Engineer: The target is a STAS domain-containing protein from Thiomicrospira.

Target sequence: MSSQVTLPENLTIHHINDHFAELKQSILSENENLVFDAGQIDSIDTSGLQMLLALVENLKSREVSFNWQNVNSTLKDNALNIGLVSQLQLQ

Starting minibinder sequence: DEEEIYEKLIDAAADAAIEKLKKMGLSDRLLKKFTAEYIRKIFRLAVELFPESGDSEEAIIRILKLFAKVLIRAAKLIKKEEEEEQ

Structure prediction before any mutation:
Amino acid sequence: MSSQVTLPENLTIHHINDHFAELKQSILSENENLVFDAGQIDSIDTSGLQMLLALVENLKSREVSFNWQNVNSTLKDNALNIGLVSQLQLQ
Amino acid sequence: DEEEIYEKLIDAAADAAIEKLKKMGLSDRLLKKFTAEYIRKIFRLAVELFPESGDSEEAIIRILKLFAKVLIRAAKLIKKEEEEEQ
Repeated sequence: MSSQVTLPENLTIHHINDHFAELKQSILSENENLVFDAGQIDSIDTSGLQMLLALVENLKSREVSFNWQNVNSTLKDNALNIGLVSQLQLQ
Repeated sequence: DEEEIYEKLIDAAADAAIEKLKKMGLSDRLLKKFTAEYIRKIFRLAVELFPESGDSEEAIIRILKLFAKVLIRAAKLIKKEEEEEQ
């Protein structure tokens, strides 16, 4: 059984505190499988990408598998620009 | 007291990253984007996810080094893009 975590529309320094506590709780409650839904992401900056990296590194450290759904160009292009496509496991 | 130690690790990592960013020759505009407050906020996010693991300071230092490396990479790419737009 897998859980879906829907990422918010704005993953930027101005909104990151609004979302981090909820996202943290969602991923820490999952022990087996998790799916990130990226379809709503409209804006993302370096702070948002590093937040995603922190979430992903936590899942990796606990050996929780995860996948991405609805990856859009906003997420993929920004992750590519700073070299995080492989570390976030974006395809 | 452990919380104080983690804050010192965050501050040390942030100061090292700031010093490296200053040596990169970033414009004043870009340096304003990488303030000490911004960098500490990002590094604190990483640490907040790992304190509950109960791992050693070594694990915290490892994740802070990773985040510093990513921050420096981001700054290099932004600098390159700014130069290409001129």

Analyst: All structures and binding outcomes here are computed predictions, not measurements.

Engineer: Good or bad for binding: aspartate in place of the binder's Leu49, with alanine in place of Glu81?

Analyst: Bad, by a large predicted margin. Leu49, on binder helix 3, nestles against target Phe20, Lys24, Ala54 and Leu55, while Glu81 only grazes target Asn81. The variant has no reliable docking position. Burying a charge in that largely nonpolar patch is the likely problem, though the mutations aren't separated.

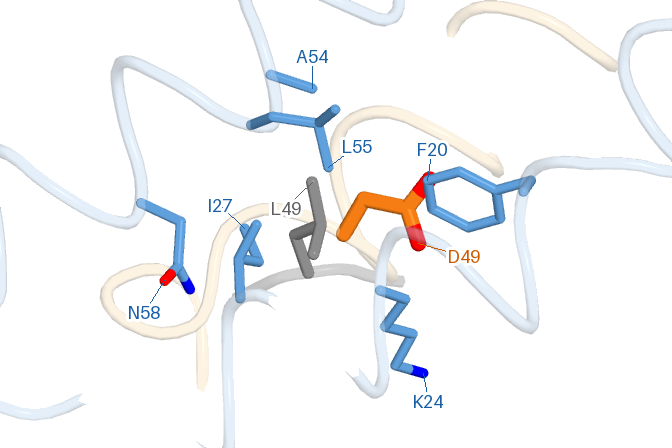
Aspartate (orange) in place of Leu49 (gray), overlaid on the parent pose near target Phe20 and Leu55 (blue). These views use one predicted model apiece and draw its polar contacts as dashes; a bond that most other predictions lack is treated as absent in the text.

Engineer: True or false: leucine in place of Lys41, with arginine in place of Leu66, changes binding very little.

Analyst: True, as predicted, so the parent sequence stays. Position 41 trades target Ile13 for Ile16 and Ser47, while position 66 lets go of target Leu53 and Glu57. Gains elsewhere, including a hydrogen bond from binder Arg44 to target Asn17, may offset the losses.

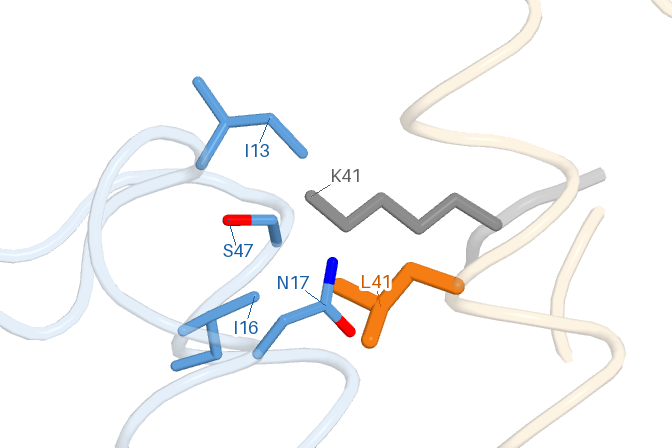
Leucine in place of Lys41, near target Ile13, Ile16 and Ser47.

Engineer: Is binding lost with histidine in place of Ile42 and glutamine in place of Leu49?

Analyst: Yes, predicted binding declines sharply. Ile42 rests against target Ser47 and Gln50 in the parent sequence, but the variant cannot be placed with confidence. Both mutations make hydrophobic contact residues more polar, so either could be responsible.

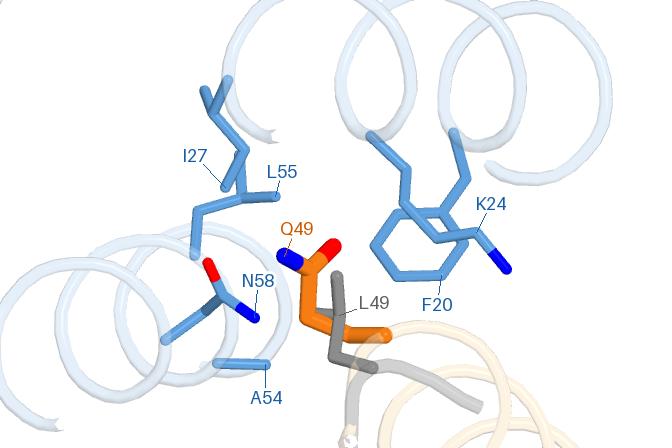
Glutamine in place of Leu49, near target Phe20, Ala54 and Leu55.

Engineer: Tell me whether binding is better or worse with isoleucine in place of Tyr38, tyrosine in place of Leu49 and methionine in place of Ile78.

Analyst: Worse, in the prediction. Tyr38 normally meets target Ile13 and Ser47, and Ile78 skims target Thr46. The new contacts are uncertain, but a tyrosine ring may fit poorly where Leu49 sits.

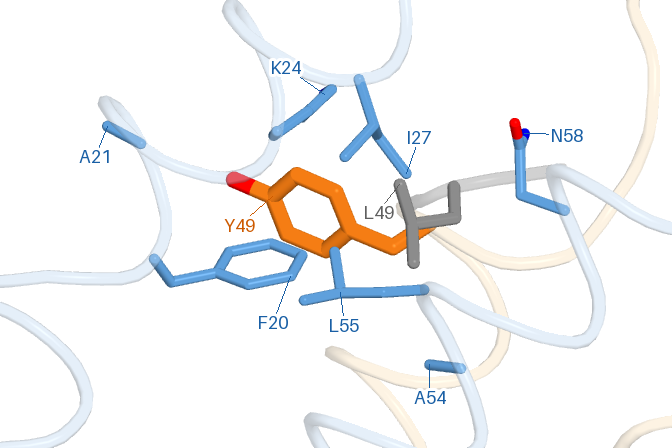
Tyrosine in place of Leu49, overlaid on the parent pose near target Phe20 and Lys24.

Engineer: Good or bad: phenylalanine in place of Leu45, tyrosine in place of Phe50 and methionine in place of Arg73?

Analyst: Neither; predicted binding is similar, and none is kept. Phe45 retains target Ile16 and Phe20 and adds Met51. However, Tyr50 leaves target Glu57, and Met73 lacks arginine's hydrogen bonds to the backbone of target Ile82 and Gly83. These changes may cancel.

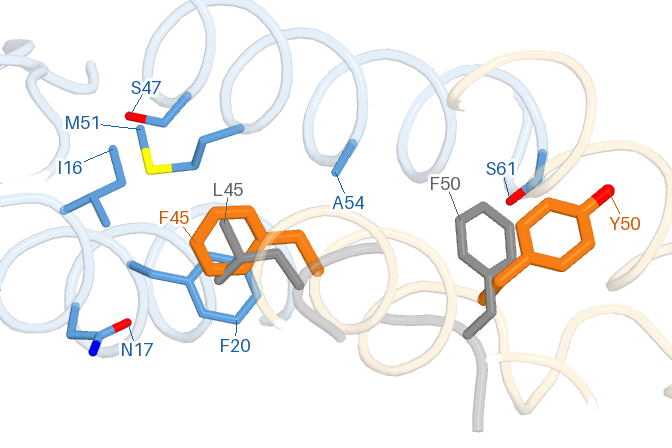
Phenylalanine in place of Leu45 and tyrosine in place of Phe50, near target Phe20, Met51 and Ser61.

Engineer: True or false: glutamate in place of both Arg62 and Leu66, with leucine in place of Phe67, changes binding very little.

Analyst: False; predicted binding improves greatly, and this becomes the parent sequence. On helix 4, Glu66 swaps packing against target Leu53 and Glu57 for a hydrogen bond to Gln87. Leu67 keeps its packing and backbone hydrogen bond with target Gln50 but releases Leu53 and Ala54. Binder Ile63 now reaches that alanine, so removing the ring may let the helix settle differently. Position 62 has no lasting contact either way, and no single mutation can take the credit.

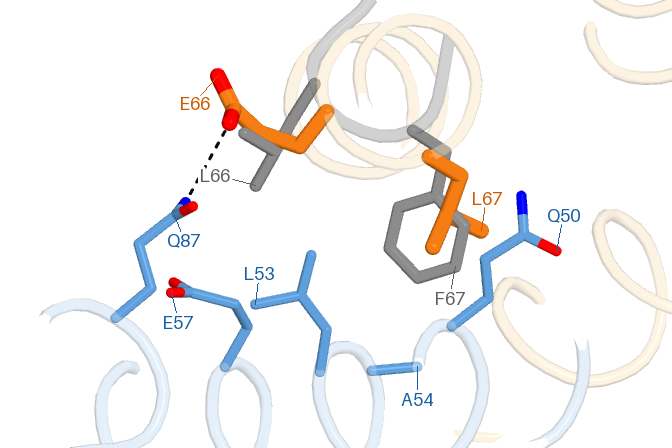
Leucine in place of Phe67 and glutamate in place of Leu66, near target Gln50, Leu53 and Gln87.

Engineer: Is binding lost with serine in place of Leu49 and asparagine in place of Leu71?

Analyst: Yes, it is predicted to fall steeply, and no dependable complex emerges. Leu71 only brushes target Gln50, so the likelier cause is small, polar serine leaving Leu49's pocket unfilled. Asn71 might also unsettle the binder's fold.

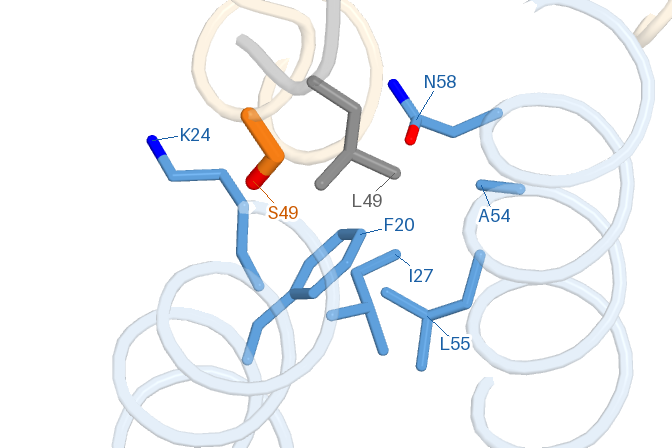
Serine in place of Leu49, near target Phe20, Leu55 and Asn58.

Engineer: Tell me whether isoleucine in place of Leu45, with alanine in place of Leu67, leaves binding better or worse.

Analyst: Far worse, as modelled. Leu45 covers target Ile16, Phe20 and Met51, and Leu67 lies against target Gln50. The variant's placement is unresolved, but altered branching at 45 or lost bulk at 67 could loosen that packing.

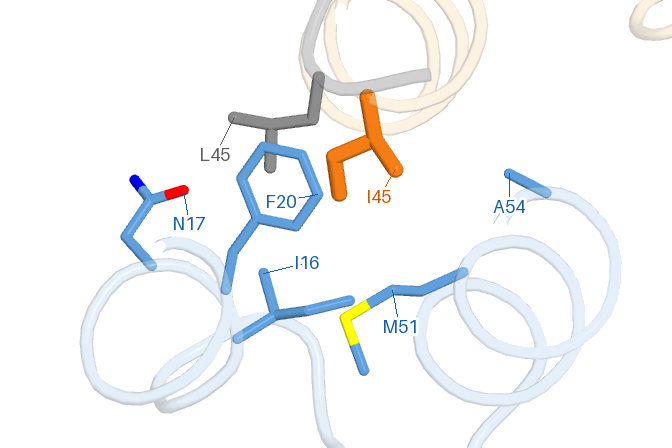
Isoleucine in place of Leu45, near target Ile16, Phe20 and Met51.

Engineer: Good or bad: aspartate in place of Glu48 and valine in place of Ile61?

Analyst: Neither, by prediction, so the parent sequence stands. Asp48 still touches target Phe20 and keeps the backbone hydrogen bond to target Lys24, which should not need a long side chain. Binder position 61 makes no consistent contact before or after.

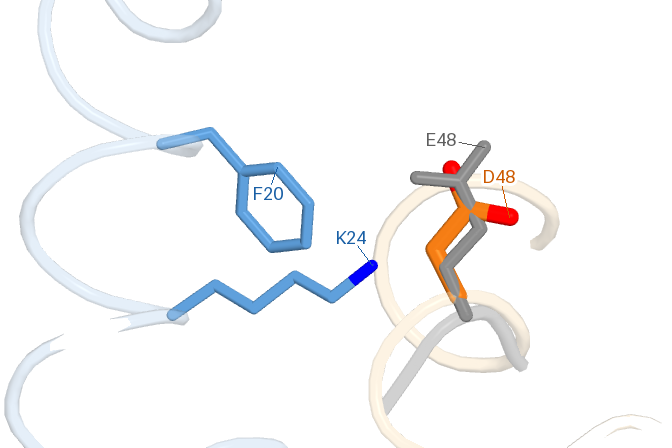
Aspartate in place of Glu48, near target Phe20 and Lys24.

Engineer: True or false: leucine in place of Ile42, with isoleucine in place of Leu71, changes binding very little.

Analyst: False; computed binding deteriorates badly. Leu42 holds target Ser47 and Gln50 but loses Ile13 and Ile16. Ile71 leans more fully on target Gln50, while binder Ile63 and Ala74 lose target Ala54 and Thr46, respectively. Both mutations preserve size and hydrophobicity, which suggests that shape matters.

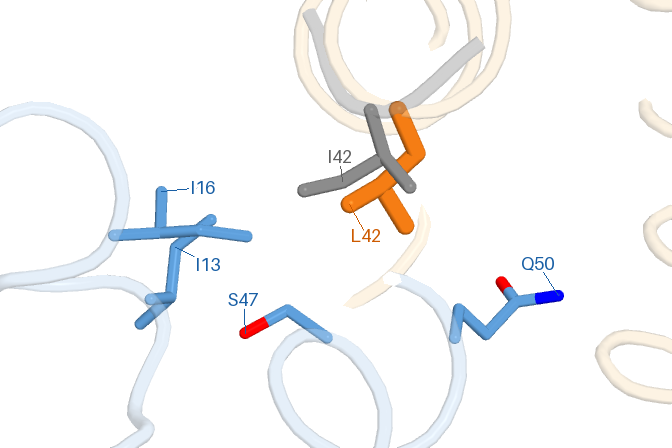
Leucine in place of Ile42, near target Ile13, Ile16 and Gln50.

Engineer: Is binding lost with valine in place of Lys41, tryptophan in place of Leu49 and glutamate in place of Ala74?

Analyst: Yes, a large decline is predicted, with no trustworthy bound arrangement. In the parent sequence, Lys41 meets target Asn17 and Ala74 meets target Thr46. Tryptophan may overfill Leu49's pocket, and glutamate may crowd the threonine.

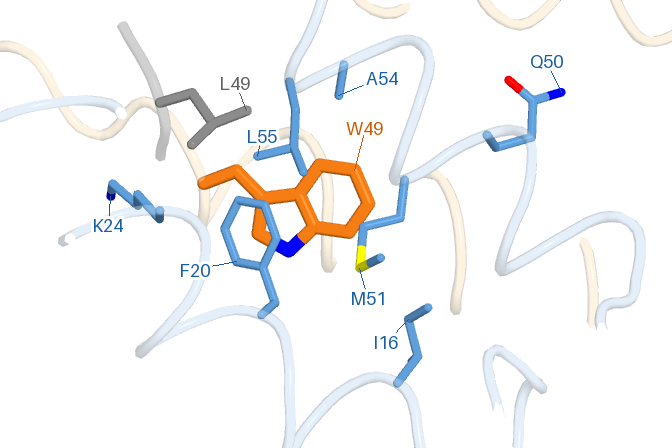
Tryptophan in place of Leu49, near target Phe20, Met51 and Ala54.

Engineer: Tell me whether binding is better or worse with valine in place of Leu49, aspartate in place of Glu66 and methionine in place of Leu67.

Analyst: Much worse, the prediction says. Val49 stays in the pocket but no longer reaches target Lys24. Asp66 loses the hydrogen bond to target Gln87 and sits near target Glu57, where like charges probably repel. Met67 preserves the contacts with target Gln50, making it a weaker suspect.

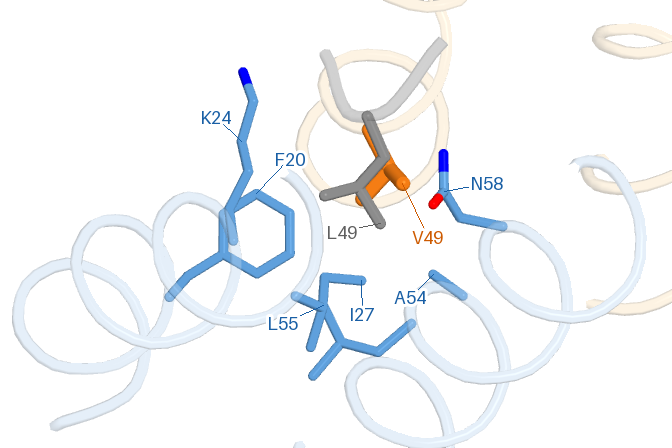
Valine in place of Leu49, near target Phe20, Lys24 and Leu55.

Engineer: Good or bad: aspartate in place of Tyr38 and glutamine in place of Lys41?

Analyst: Good for predicted binding, and both enter the parent sequence. Asp38 still touches target Ile13, while Gln41 meets target Asn17 more lightly than lysine does. Binder Ile42 gains target Met51 but loses Ile13. These contacts don't readily explain the improvement.

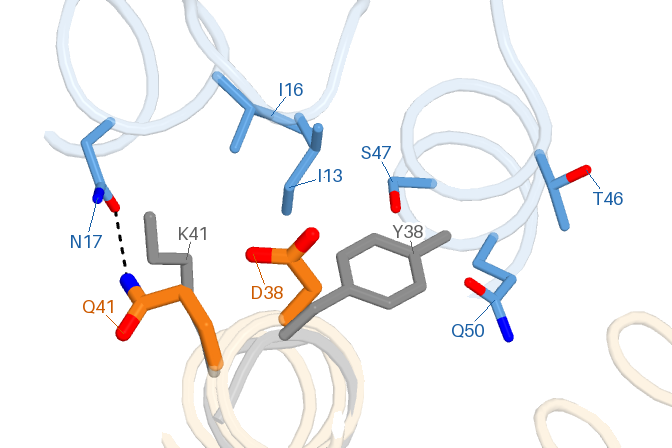
Glutamine in place of Lys41 and aspartate in place of Tyr38, near target Ile13 and Asn17.

Engineer: True or false: valine in place of Ile42, with leucine in place of Ile63, changes binding very little.

Analyst: True, as modelled, and neither is carried forward. Val42 keeps target Ser47 and Gln50 but drops Met51, and Leu63 retains target Ala54 and Glu57. Valine branches next to the backbone like isoleucine, which may be why it is tolerated.

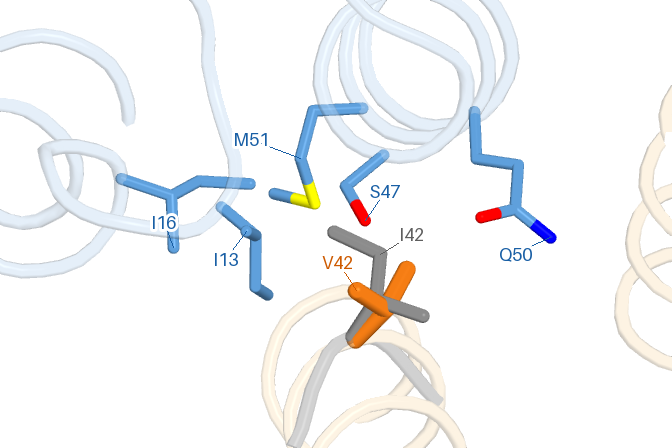
Valine in place of Ile42, near target Ser47, Gln50 and Met51.

Engineer: Is binding lost with valine in place of Ile42, aspartate in place of Glu48 and glutamine in place of Leu77?

Analyst: No, it's predicted to be preserved, and the parent sequence is unchanged. Val42 and Asp48 behave as in their earlier trials. Gln77 has only a glancing contact with target Asn81, where leucine packs more fully, apparently at little cost.

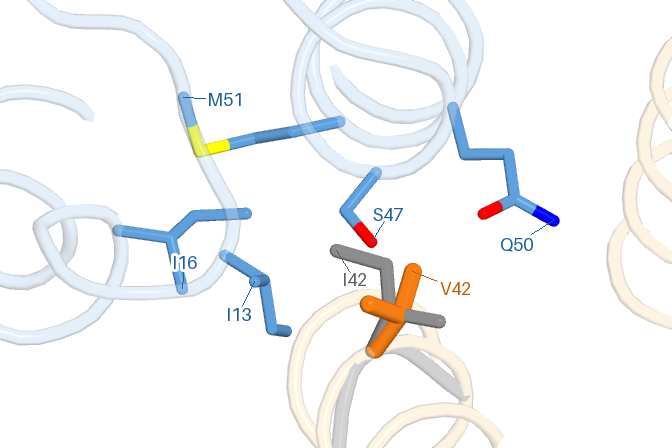
Valine in place of Ile42, near target Ile16, Ser47 and Gln50.

Engineer: Tell me whether aspartate in place of Glu48, with alanine in place of Pro51, leaves binding better or worse.

Analyst: Better, by prediction, and both are kept. Asp48 now just grazes target Lys24, and binder position 51 has no persistent contact either way. Farther off, binder Phe34 gains target Ile13, Asp45 and Thr46, while some packing against target Phe20 and Met51 disappears. Earlier trials containing Asp48 are neutral, so removing proline may help by relaxing helix 3, though no trial isolates it.

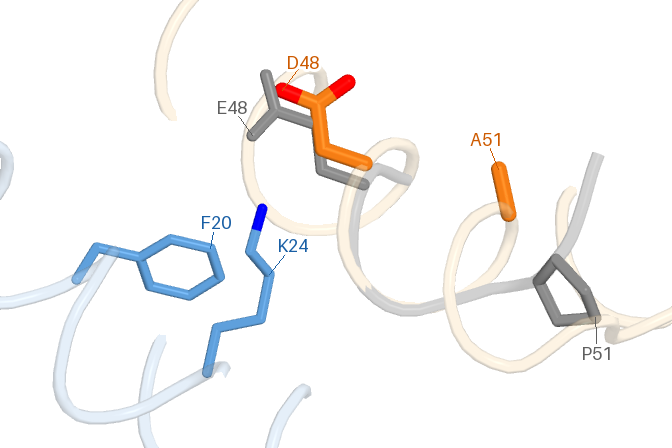
Aspartate in place of Glu48 and alanine in place of Pro51, with target Phe20 and Lys24.

Engineer: Which design is best overall?

Analyst: This last one, predicted to bind far better than the start. It carries Asp38, Gln41, Asp48, Ala51, Glu62, Glu66 and Leu67.

Final sequence: DEEEIYEKLIDAAADAAIEKLKKMGLSDRLLKKFTAEDIRQIFRLAVDLFAESGDSEEAIIEILKELAKVLIRAAKLIKKEEEEEQ

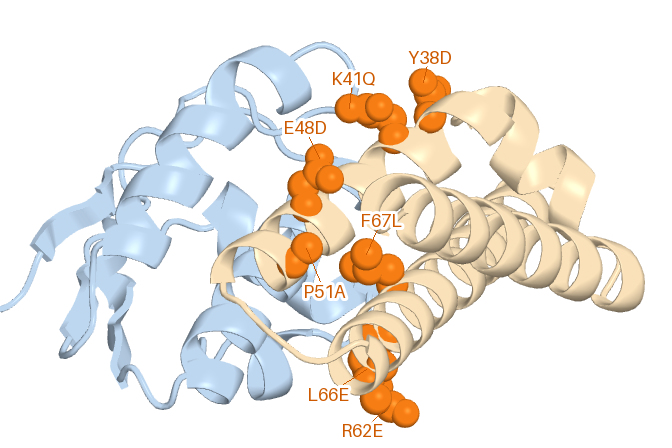
The final complex, with the target pale blue, the binder pale orange and mutated side chains as orange spheres.

Engineer: What does this target want from a binder?

Analyst: The predictions favor closely fitted hydrophobic side chains on helix 3. Leu49 belongs against target Lys24, Ala54 and Leu55: every variant replacing it fares worse, though always alongside other mutations. Position 42 suits isoleucine or valine against target Ser47 and Gln50, and position 45 suits leucine or phenylalanine over target Ile16 and Phe20.

On helix 4, they favor Leu67 against target Gln50 together with Glu66 reaching target Gln87. Binder positions 41, 48 and 77 look more forgiving.

The changes to avoid, judging from combined mutations, are polar, shorter or aromatic residues at 49, leucine or histidine at 42, isoleucine at 45 paired with alanine at 67, and an aspartate at 66 that lands beside target Glu57.